The starting design was a nanobody modelled against a plant O-methyltransferase dimerisation domain-containing protein from rosids. All structures and binding changes described here were computed, and none was measured.

Target sequence: MSSTDEEDKQAQQYAMQLVSSSVLPMALKAATVLGVLEIIHRAGSGALISPSQIASQLPNLTNPNAPLILDRILRLLASHSILTCSLVTDHGNVVRLYGLAPVAKYFIRNNDGASLSPMLEFSHDKAITDMW

Starting nanobody: QVQLVESGGGLAKPGGSLRLSCVATGTDVKGYVTGWYRQAPGKDRELVAEISSYEGAKYADSVKGRFTISRDDAKNAVYLQMSDLKSEDTAVYYCNIRQKIIIDDRVIEYEYWGQGTRVTVSS

Co-folded model of the target and the binder:
């Protein structure tokens, strides 16, 4: 294997790391802007809520892909333990239900606490600005 | 069918310790708010401690600092470690699990209770 082949593999691995390191913060930013975590929180302590119920409470979105985007956001946040995901059977169909994990409290706006949402937005804006 | 089986109750001296266990069958406790209630003779049932994924552990003021609730998802069990026991802790202790599910516009609530385990604290 040539040194050029090894450099290409290293660059590819680094590129994947860069993409992966920014995907979760962007998904979390989207969730906080849309109010997804607050929708789940308002459902009550320990509540598990379906993606369709979350979608019904979102702002009026014009994007026809919004349900698909929401599904991807929910699954990504659950895979990183920001949300919990449970499976139930409803009318013979398996339904994914989402609840809040402990870390989610730091991204929900409240009367008494600071939110990390502004810091998350600043980090992404700064990275884009530094590139320009 | 969901069943909750409590154990670990009994007689203790003031200042002593007991560990209550609640093992669930027929469902996984992980998706529930789980906890312990107690009822002394002639009194209403009151919350002692509960634990959930989001809020963590919550305690009644009367037991804060003396009792610790925990959950073992692998054993499907909820525990209450009771320390520095006092005579006012004498009661029947009940395991409780509850879950609220919202699918579309339907709210579905599940709640299950154990049969209770007696704790007596006396000199």
């Amino acid at each position: 294997m040539s040194s050029t082949d090894e450099e290409d593999k290293q660059a590819q691995q680094y590129a994947m790391q860069l993409v992966s390191s920014s995907v979760l913060p962007m998904a979390l930013k989207a969730a906080t802007v849309l109010g997804v975590l607050e929708i789940i929180h308002r459902a009550g302590s320990g509540a598990l809520i379906s993606p369709s119920q979350i979608a019904s409470q979102l702002p009026n979105l014009t994007n026809p892909n919004a349900p698909l985007i929401l599904d991807r956001i929910l699954r990504l946040l659950a895979s990183h333990s920001i949300l919990t995901c449970s499976l139930v059977t409803d009318h013979g169909n398996v339904v994914r239900l989402y609840g809040l994990a402990p870390v989610a409290k730091y991204f929900i706006r409240n009367n008494d606490g600071a939110s990390l949402s502004p810091m998350l937005e600043f980090s992404h804006d700064k990275a884009i600005t530094d590139m320009w | 069918q969901v069943q909750l089986v409590e154990s670990g109750g009994g007689l203790a001296k003031p200042g002593g310790s007991l560990r209550l266990s609640c093992v669930a069958t027929g469902t996984d406790v992980k998706g529930y708010v789980t906890g312990w209630y107690r009822q002394a003779p002639g009194k209403d049932r009151e919350l002692v401690a509960e634990i959930s994924s989001y809020e963590g552990a919550k305690y009644a003021d009367s037991v804060k600092g003396r009792f610790t609730i925990s959950r073992d998802d692998a054993k499907n069990a909820v525990y209450l470690q009771m320390s520095d026991l006092k005579s006012e802790d004498t009661a029947v202790y009940y395991c409780n699990i509850r879950q609220k599910i919202i699918i579309d516009d339907r709210v579905i609530e599940y709640e299950y209770w154990g049969q209770g385990t007696r704790v007596t604290v006396s000199s």

Numbering runs sequentially along each chain, not by an antibody scheme. The binder's CDR3 lay along a target strand, with K100 and I102 making backbone hydrogen bonds to target L48 and S50. Further along the loop, R106 formed a salt bridge with target D90. From CDR2, Y54 rested among target H41, L100, A104, K105 and I108. Each mutant was built from and compared with the best design so far, called the reference.

## Mutant 1

The binder received S53->L + Y54->K + I102->A. S53 had grazed target P102, Y54 had filled its patch, and I102 had lain against target A43, I49 and Q53. The predicted effect was strongly negative. No reliable pose emerged, perhaps because two large hydrophobic contacts were removed together.

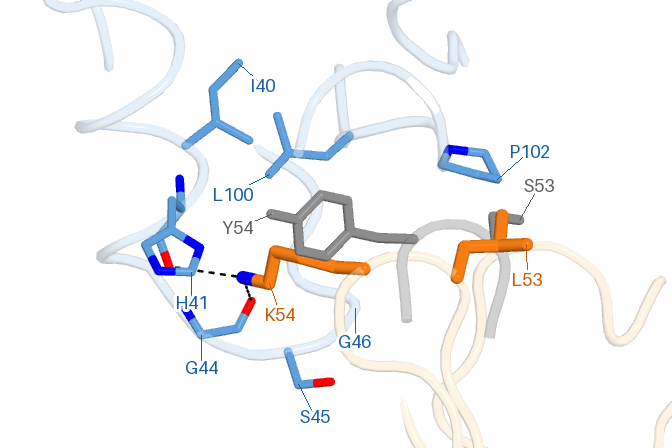
Y54->K and S53->L near target H41, L100 and P102, with old side chains gray, new ones orange and target residues blue. Dashes in these pictures mark polar contacts in a single prediction; some don't hold up in repeat predictions, and the text doesn't count them.

## Mutant 2

S53->N + D105->M + R106->Y replaced light contacts with target P102 and Q53, along with the bridge to target D90. Predicted affinity was lower. The binder could not be placed with confidence, so the cause remained unclear.

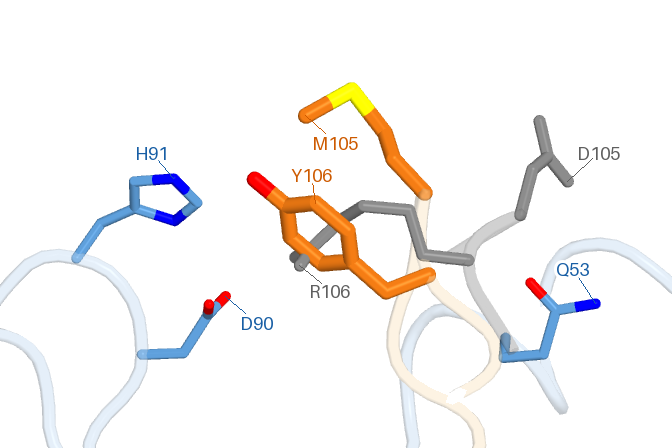
R106->Y and D105->M near target Q53, D90 and H91.

## Mutant 3

R106->S changed only the partner of target D90. This mutant was inferior by the score. Serine, short and uncharged, kept no lasting contact, suggesting that the salt bridge mattered.

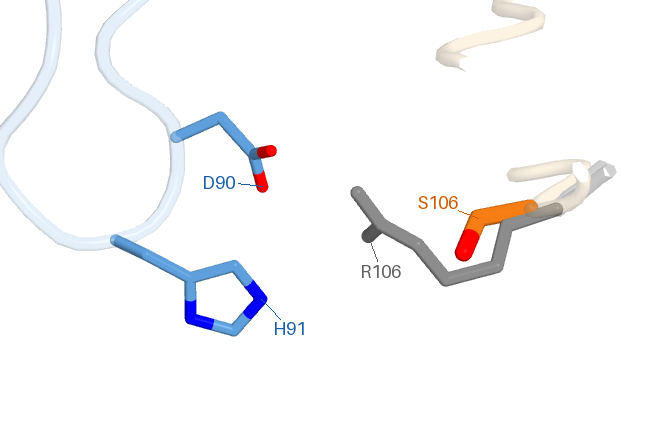
R106->S beside target D90 and H91.

## Mutant 4

I101->R altered a CDR3 residue that had rested on target L97. Predicted affinity was higher, and this became the reference. Arginine touched both V88 and L97 of the target, probably helped by its long aliphatic stem. Binder K100 gained a backbone bond to target G46, I103 reached target L97, and D105 hydrogen-bonded to target Q53, although D104 lost its backbone bond to target S50.

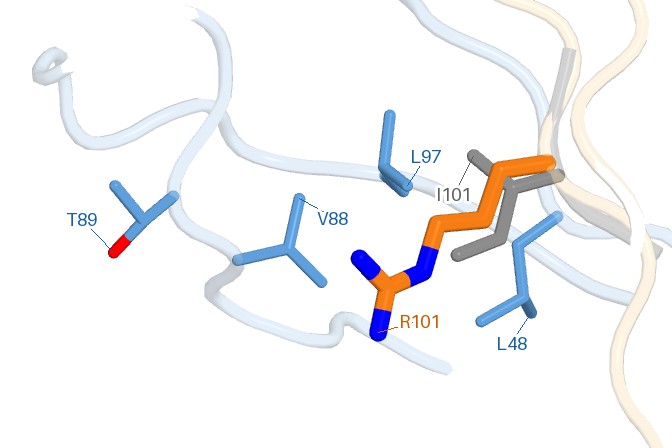
I101->R near target V88 and L97.

## Mutant 5

R101->T + D105->L + R106->S changed residues engaging target V88 and L97, Q53, and D90, respectively. The result was far inferior by the score. Threonine reached only L97, leucine kept only a backbone bond to Q53, and the salt bridge vanished, as did binder K100's bond to target G46. The losses probably added up.

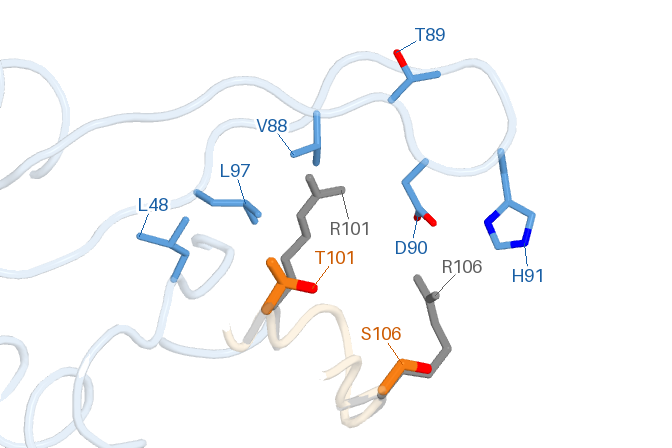
R101->T and R106->S near target V88, D90 and L97.

## Mutant 6

R101->K kept the positive charge over target V88 and L97. The predicted effect was negative. Lysine retained both contacts and added target L48, but the loop lost backbone bonds to target G46 and Q53 while regaining one to S50. Arginine may have supported a better loop position, which charge alone did not secure.

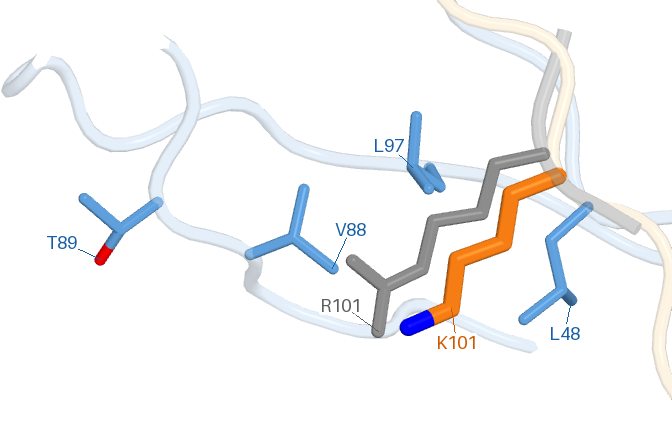
R101->K among target L48, V88 and L97.

## Mutant 7

S53->K + Y54->H + E55->M changed the CDR2 tyrosine and its neighbours, which had brushed target P102 and S45. Predicted affinity was lower. Histidine touched target G46 and L100, bonding to the latter's backbone, but gave up H41, A104, K105 and I108. The other new residues made only faint contact, and CDR3 lost two backbone bonds. The smaller ring may have covered too little of the patch.

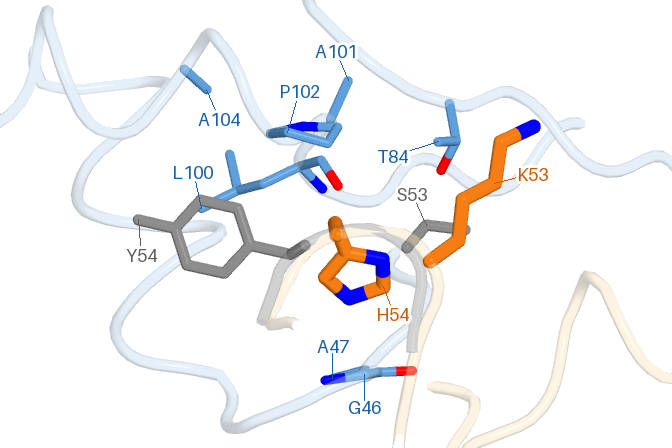
Y54->H and S53->K near target G46, T84, L100 and P102.

## Mutant 8

S53->Y enlarged a residue that had only skimmed target P102. This mutant was superior by the score and became the reference. The ring lay against target T84, A101 and P102, plausibly burying surface that serine left open, although binder D104 lost a backbone bond to target Q53.

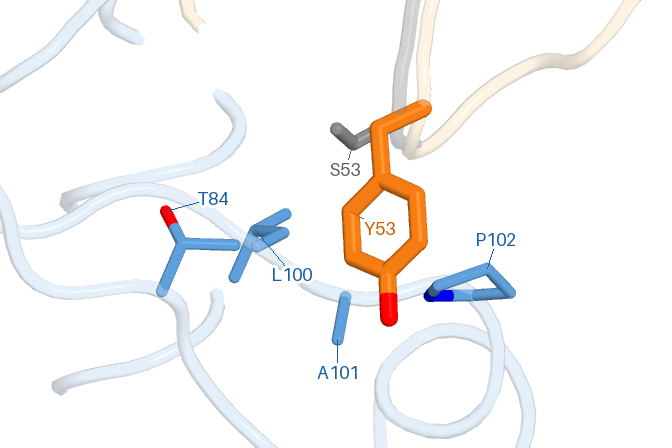
S53->Y beside target T84, A101 and P102.

## Mutant 9

R106->L put a hydrophobic residue in place of the partner of target D90. The predicted effect was negative. Leucine found no stable contact, and binder I103 left target S50. Like serine, leucine could not pair with the carboxylate, the likely cause.

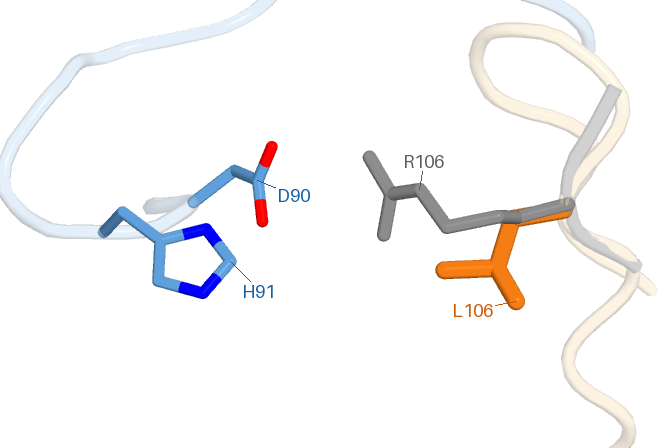
R106->L near target D90 and H91.

## Mutant 10

Y53->S + E55->D + R101->G changed the ring on target T84, A101 and P102, a slight contact with S45, and the arginine on V88 and L97. Predicted affinity was much lower. Serine and glycine hardly reached the target. Aspartate bonded to target S45 and binder Y110 met target V88, but these gains apparently could not replace two large side chains.

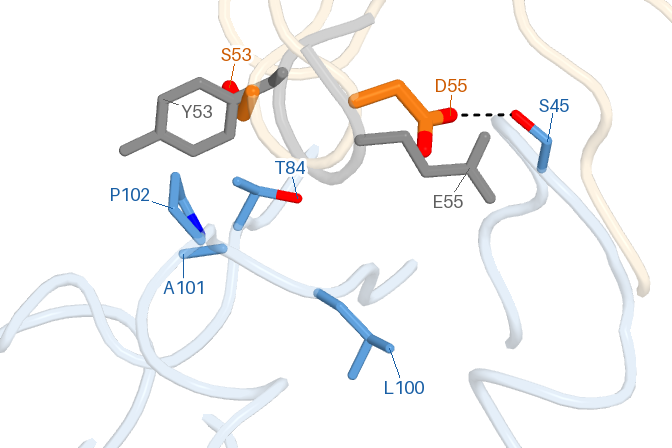
Y53->S and E55->D near target S45, T84 and P102.

## Mutant 11

The substitutions were Y54->R + K100->R + D105->Y. Y54 had occupied its patch, K100 had bonded to the backbone of target A43, G46 and L48, and D105 had bonded to target Q53. The predicted effect was strongly negative. With no dependable pose, no single substitution could be blamed.

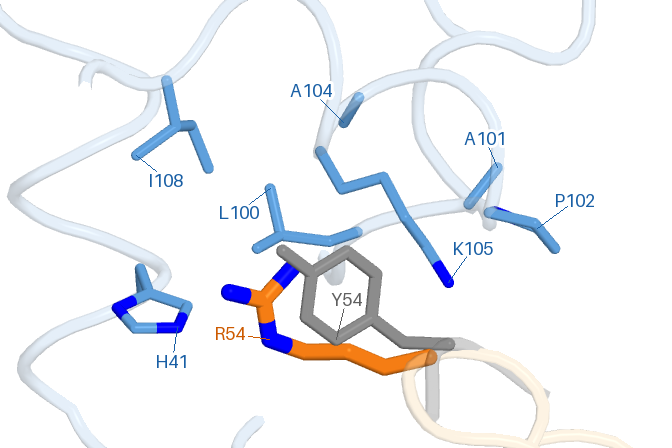
Y54->R, overlaid on the reference pose, near target H41, L100, A104 and K105.

## Mutant 12

Y53->E + D105->T + R106->D replaced the ring beside target P102 and the partners of target Q53 and D90. The mutant was inferior by the score. Glutamate touched only target T84, threonine scarcely met Q53, and aspartate held no contact, possibly repelled by D90. New bonds to target S45 and S50 did not appear to compensate.

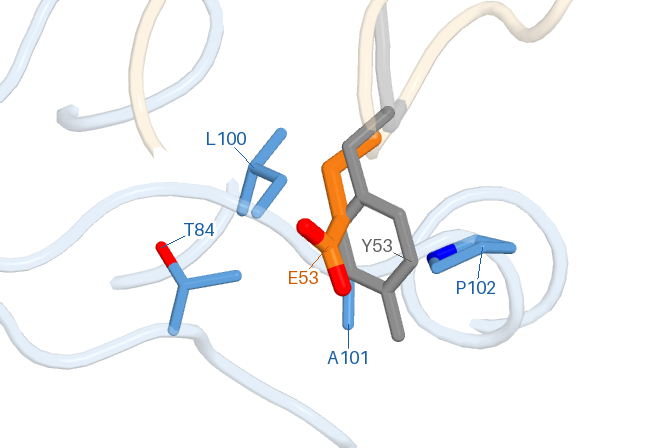
Y53->E near target T84, A101 and P102.

## Mutant 13

Y53->V put a small hydrophobic residue where the ring had spanned target T84, A101 and P102. Predicted affinity was lower. Valine reached only P102, suggesting that hydrophobicity without size was insufficient.

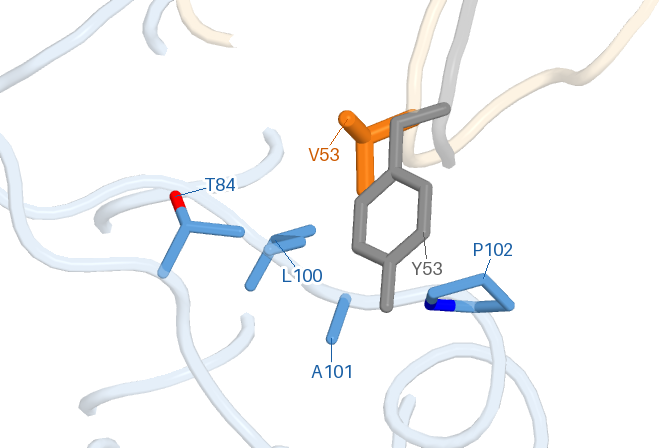
Y53->V beside target T84, A101 and P102.

## Mutant 14

G31->L + T34->A + D105->G combined CDR1 and CDR3 substitutions. G31 had brushed target L48, T34 had made no persistent contact, and D105 had bonded to target Q53 through side chain and backbone. The predicted effect was positive, and all three were carried forward. Leucine met target S86, alanine stayed off the interface, and glycine kept the backbone bond to Q53, where binder D104 regained one. Added packing or an easier turn might explain the gain, but no substitution was isolated.

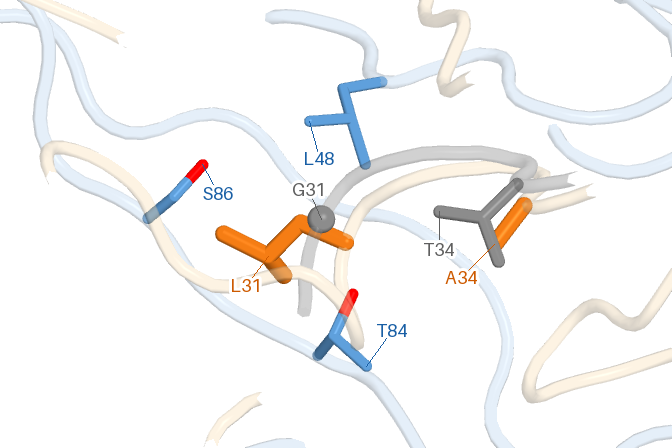
G31->L and T34->A with target L48, T84 and S86.

## Mutant 15

E55->N + Q99->F + K100->Q changed a faint contact with target S45, the glutamine against target L48, and the lysine along target A43 to L48. This mutant was far inferior by the score. Its placement was uncertain, and disruption of the strand pairing was only one possible reason.

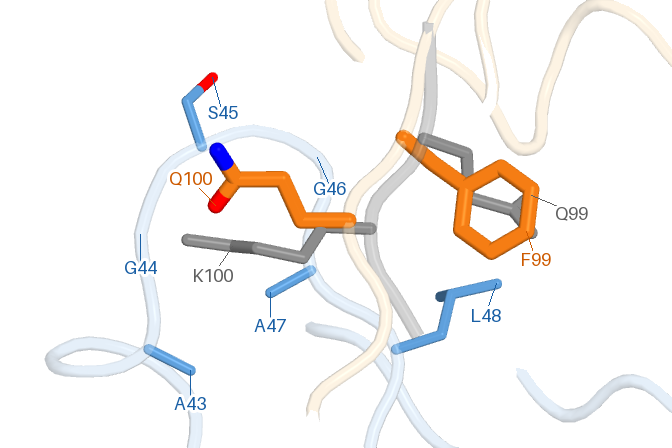
K100->Q and Q99->F, overlaid on the reference pose, near target A43, A47 and L48.

## Mutant 16

R98->K altered a residue just within reach of target S45. Predicted affinity was essentially unchanged, and the reference stayed. Lysine lost that contact, which had probably contributed little.

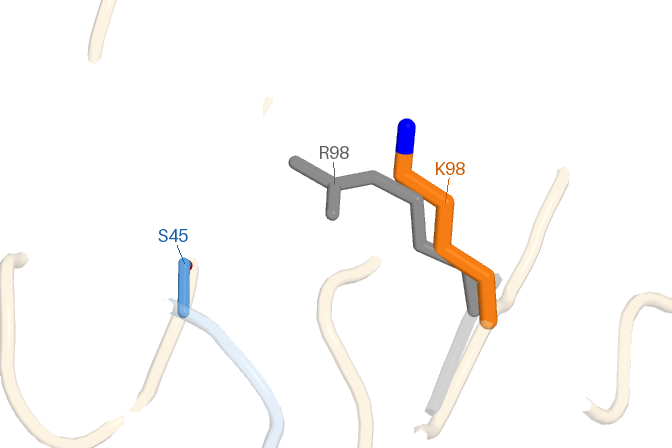
R98->K near target S45.

## Mutant 17

E55->D shortened another side chain that had grazed target S45. The predicted effect was neutral, so it was not kept. Aspartate hydrogen-bonded to S45, but the bond may only have replaced similar ones to water.

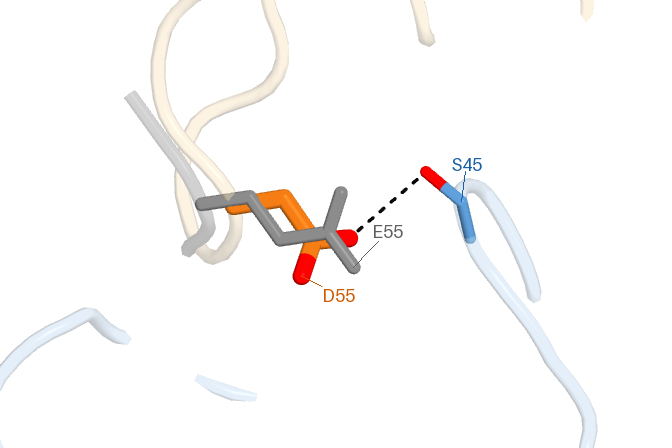
E55->D beside target S45.

## Mutant 18

Y53->S, this time alone, removed the ring from target T84, A101 and P102. Predicted affinity was lower. Serine only skimmed target L100, A101 and P102, again suggesting that the position needed a broad side chain.

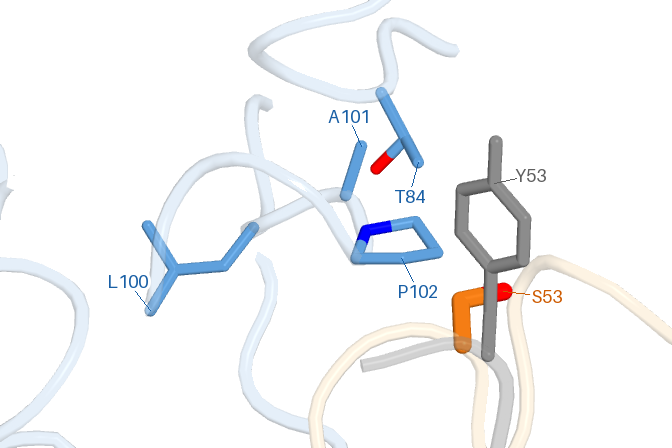
Y53->S near target L100, A101 and P102.

## The resulting design

The best design was mutant 14, carrying G31->L + T34->A + S53->Y + I101->R + D105->G. Its predicted affinity was much higher than the start's, and its interface was modelled with confidence.

Final nanobody: QVQLVESGGGLAKPGGSLRLSCVATGTDVKLYVAGWYRQAPGKDRELVAEISYYEGAKYADSVKGRFTISRDDAKNAVYLQMSDLKSEDTAVYYCNIRQKRIIDGRVIEYEYWGQGTRVTVSS

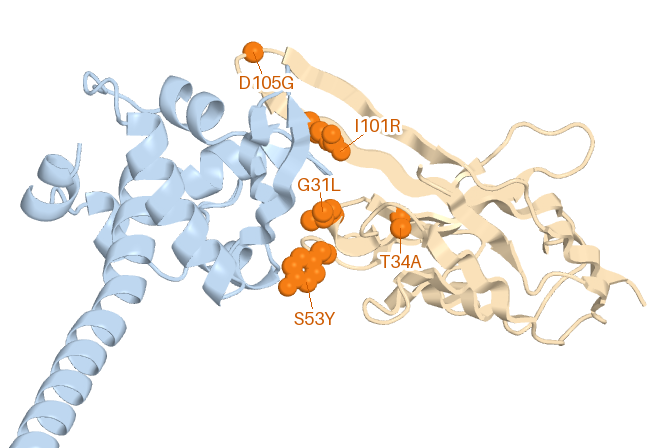
The final complex, with the target pale blue, the binder pale orange and side chains that differ from the start as orange spheres.

The predictions favored a CDR3 paired by backbone bonds with target G46, L48 and S50, through binder K100 and I102. At binder 101, arginine over target V88 and L97 outdid isoleucine and lysine. At binder 106, arginine facing target D90 outdid serine and leucine. At binder 53, tyrosine across target T84, A101 and P102 outdid serine and valine.

Binder Y54, Q99, K100 and I102 looked worth keeping, though they were only ever changed in combination. Binder L31 against target S86 and G105 beside target Q53 were favored as a set with A34, while conservative substitutions at 55 and 98 made little difference. The predictions argued against shrinking the CDR2 rings, removing the charge opposite target D90, or trading broad packing for an isolated hydrogen bond.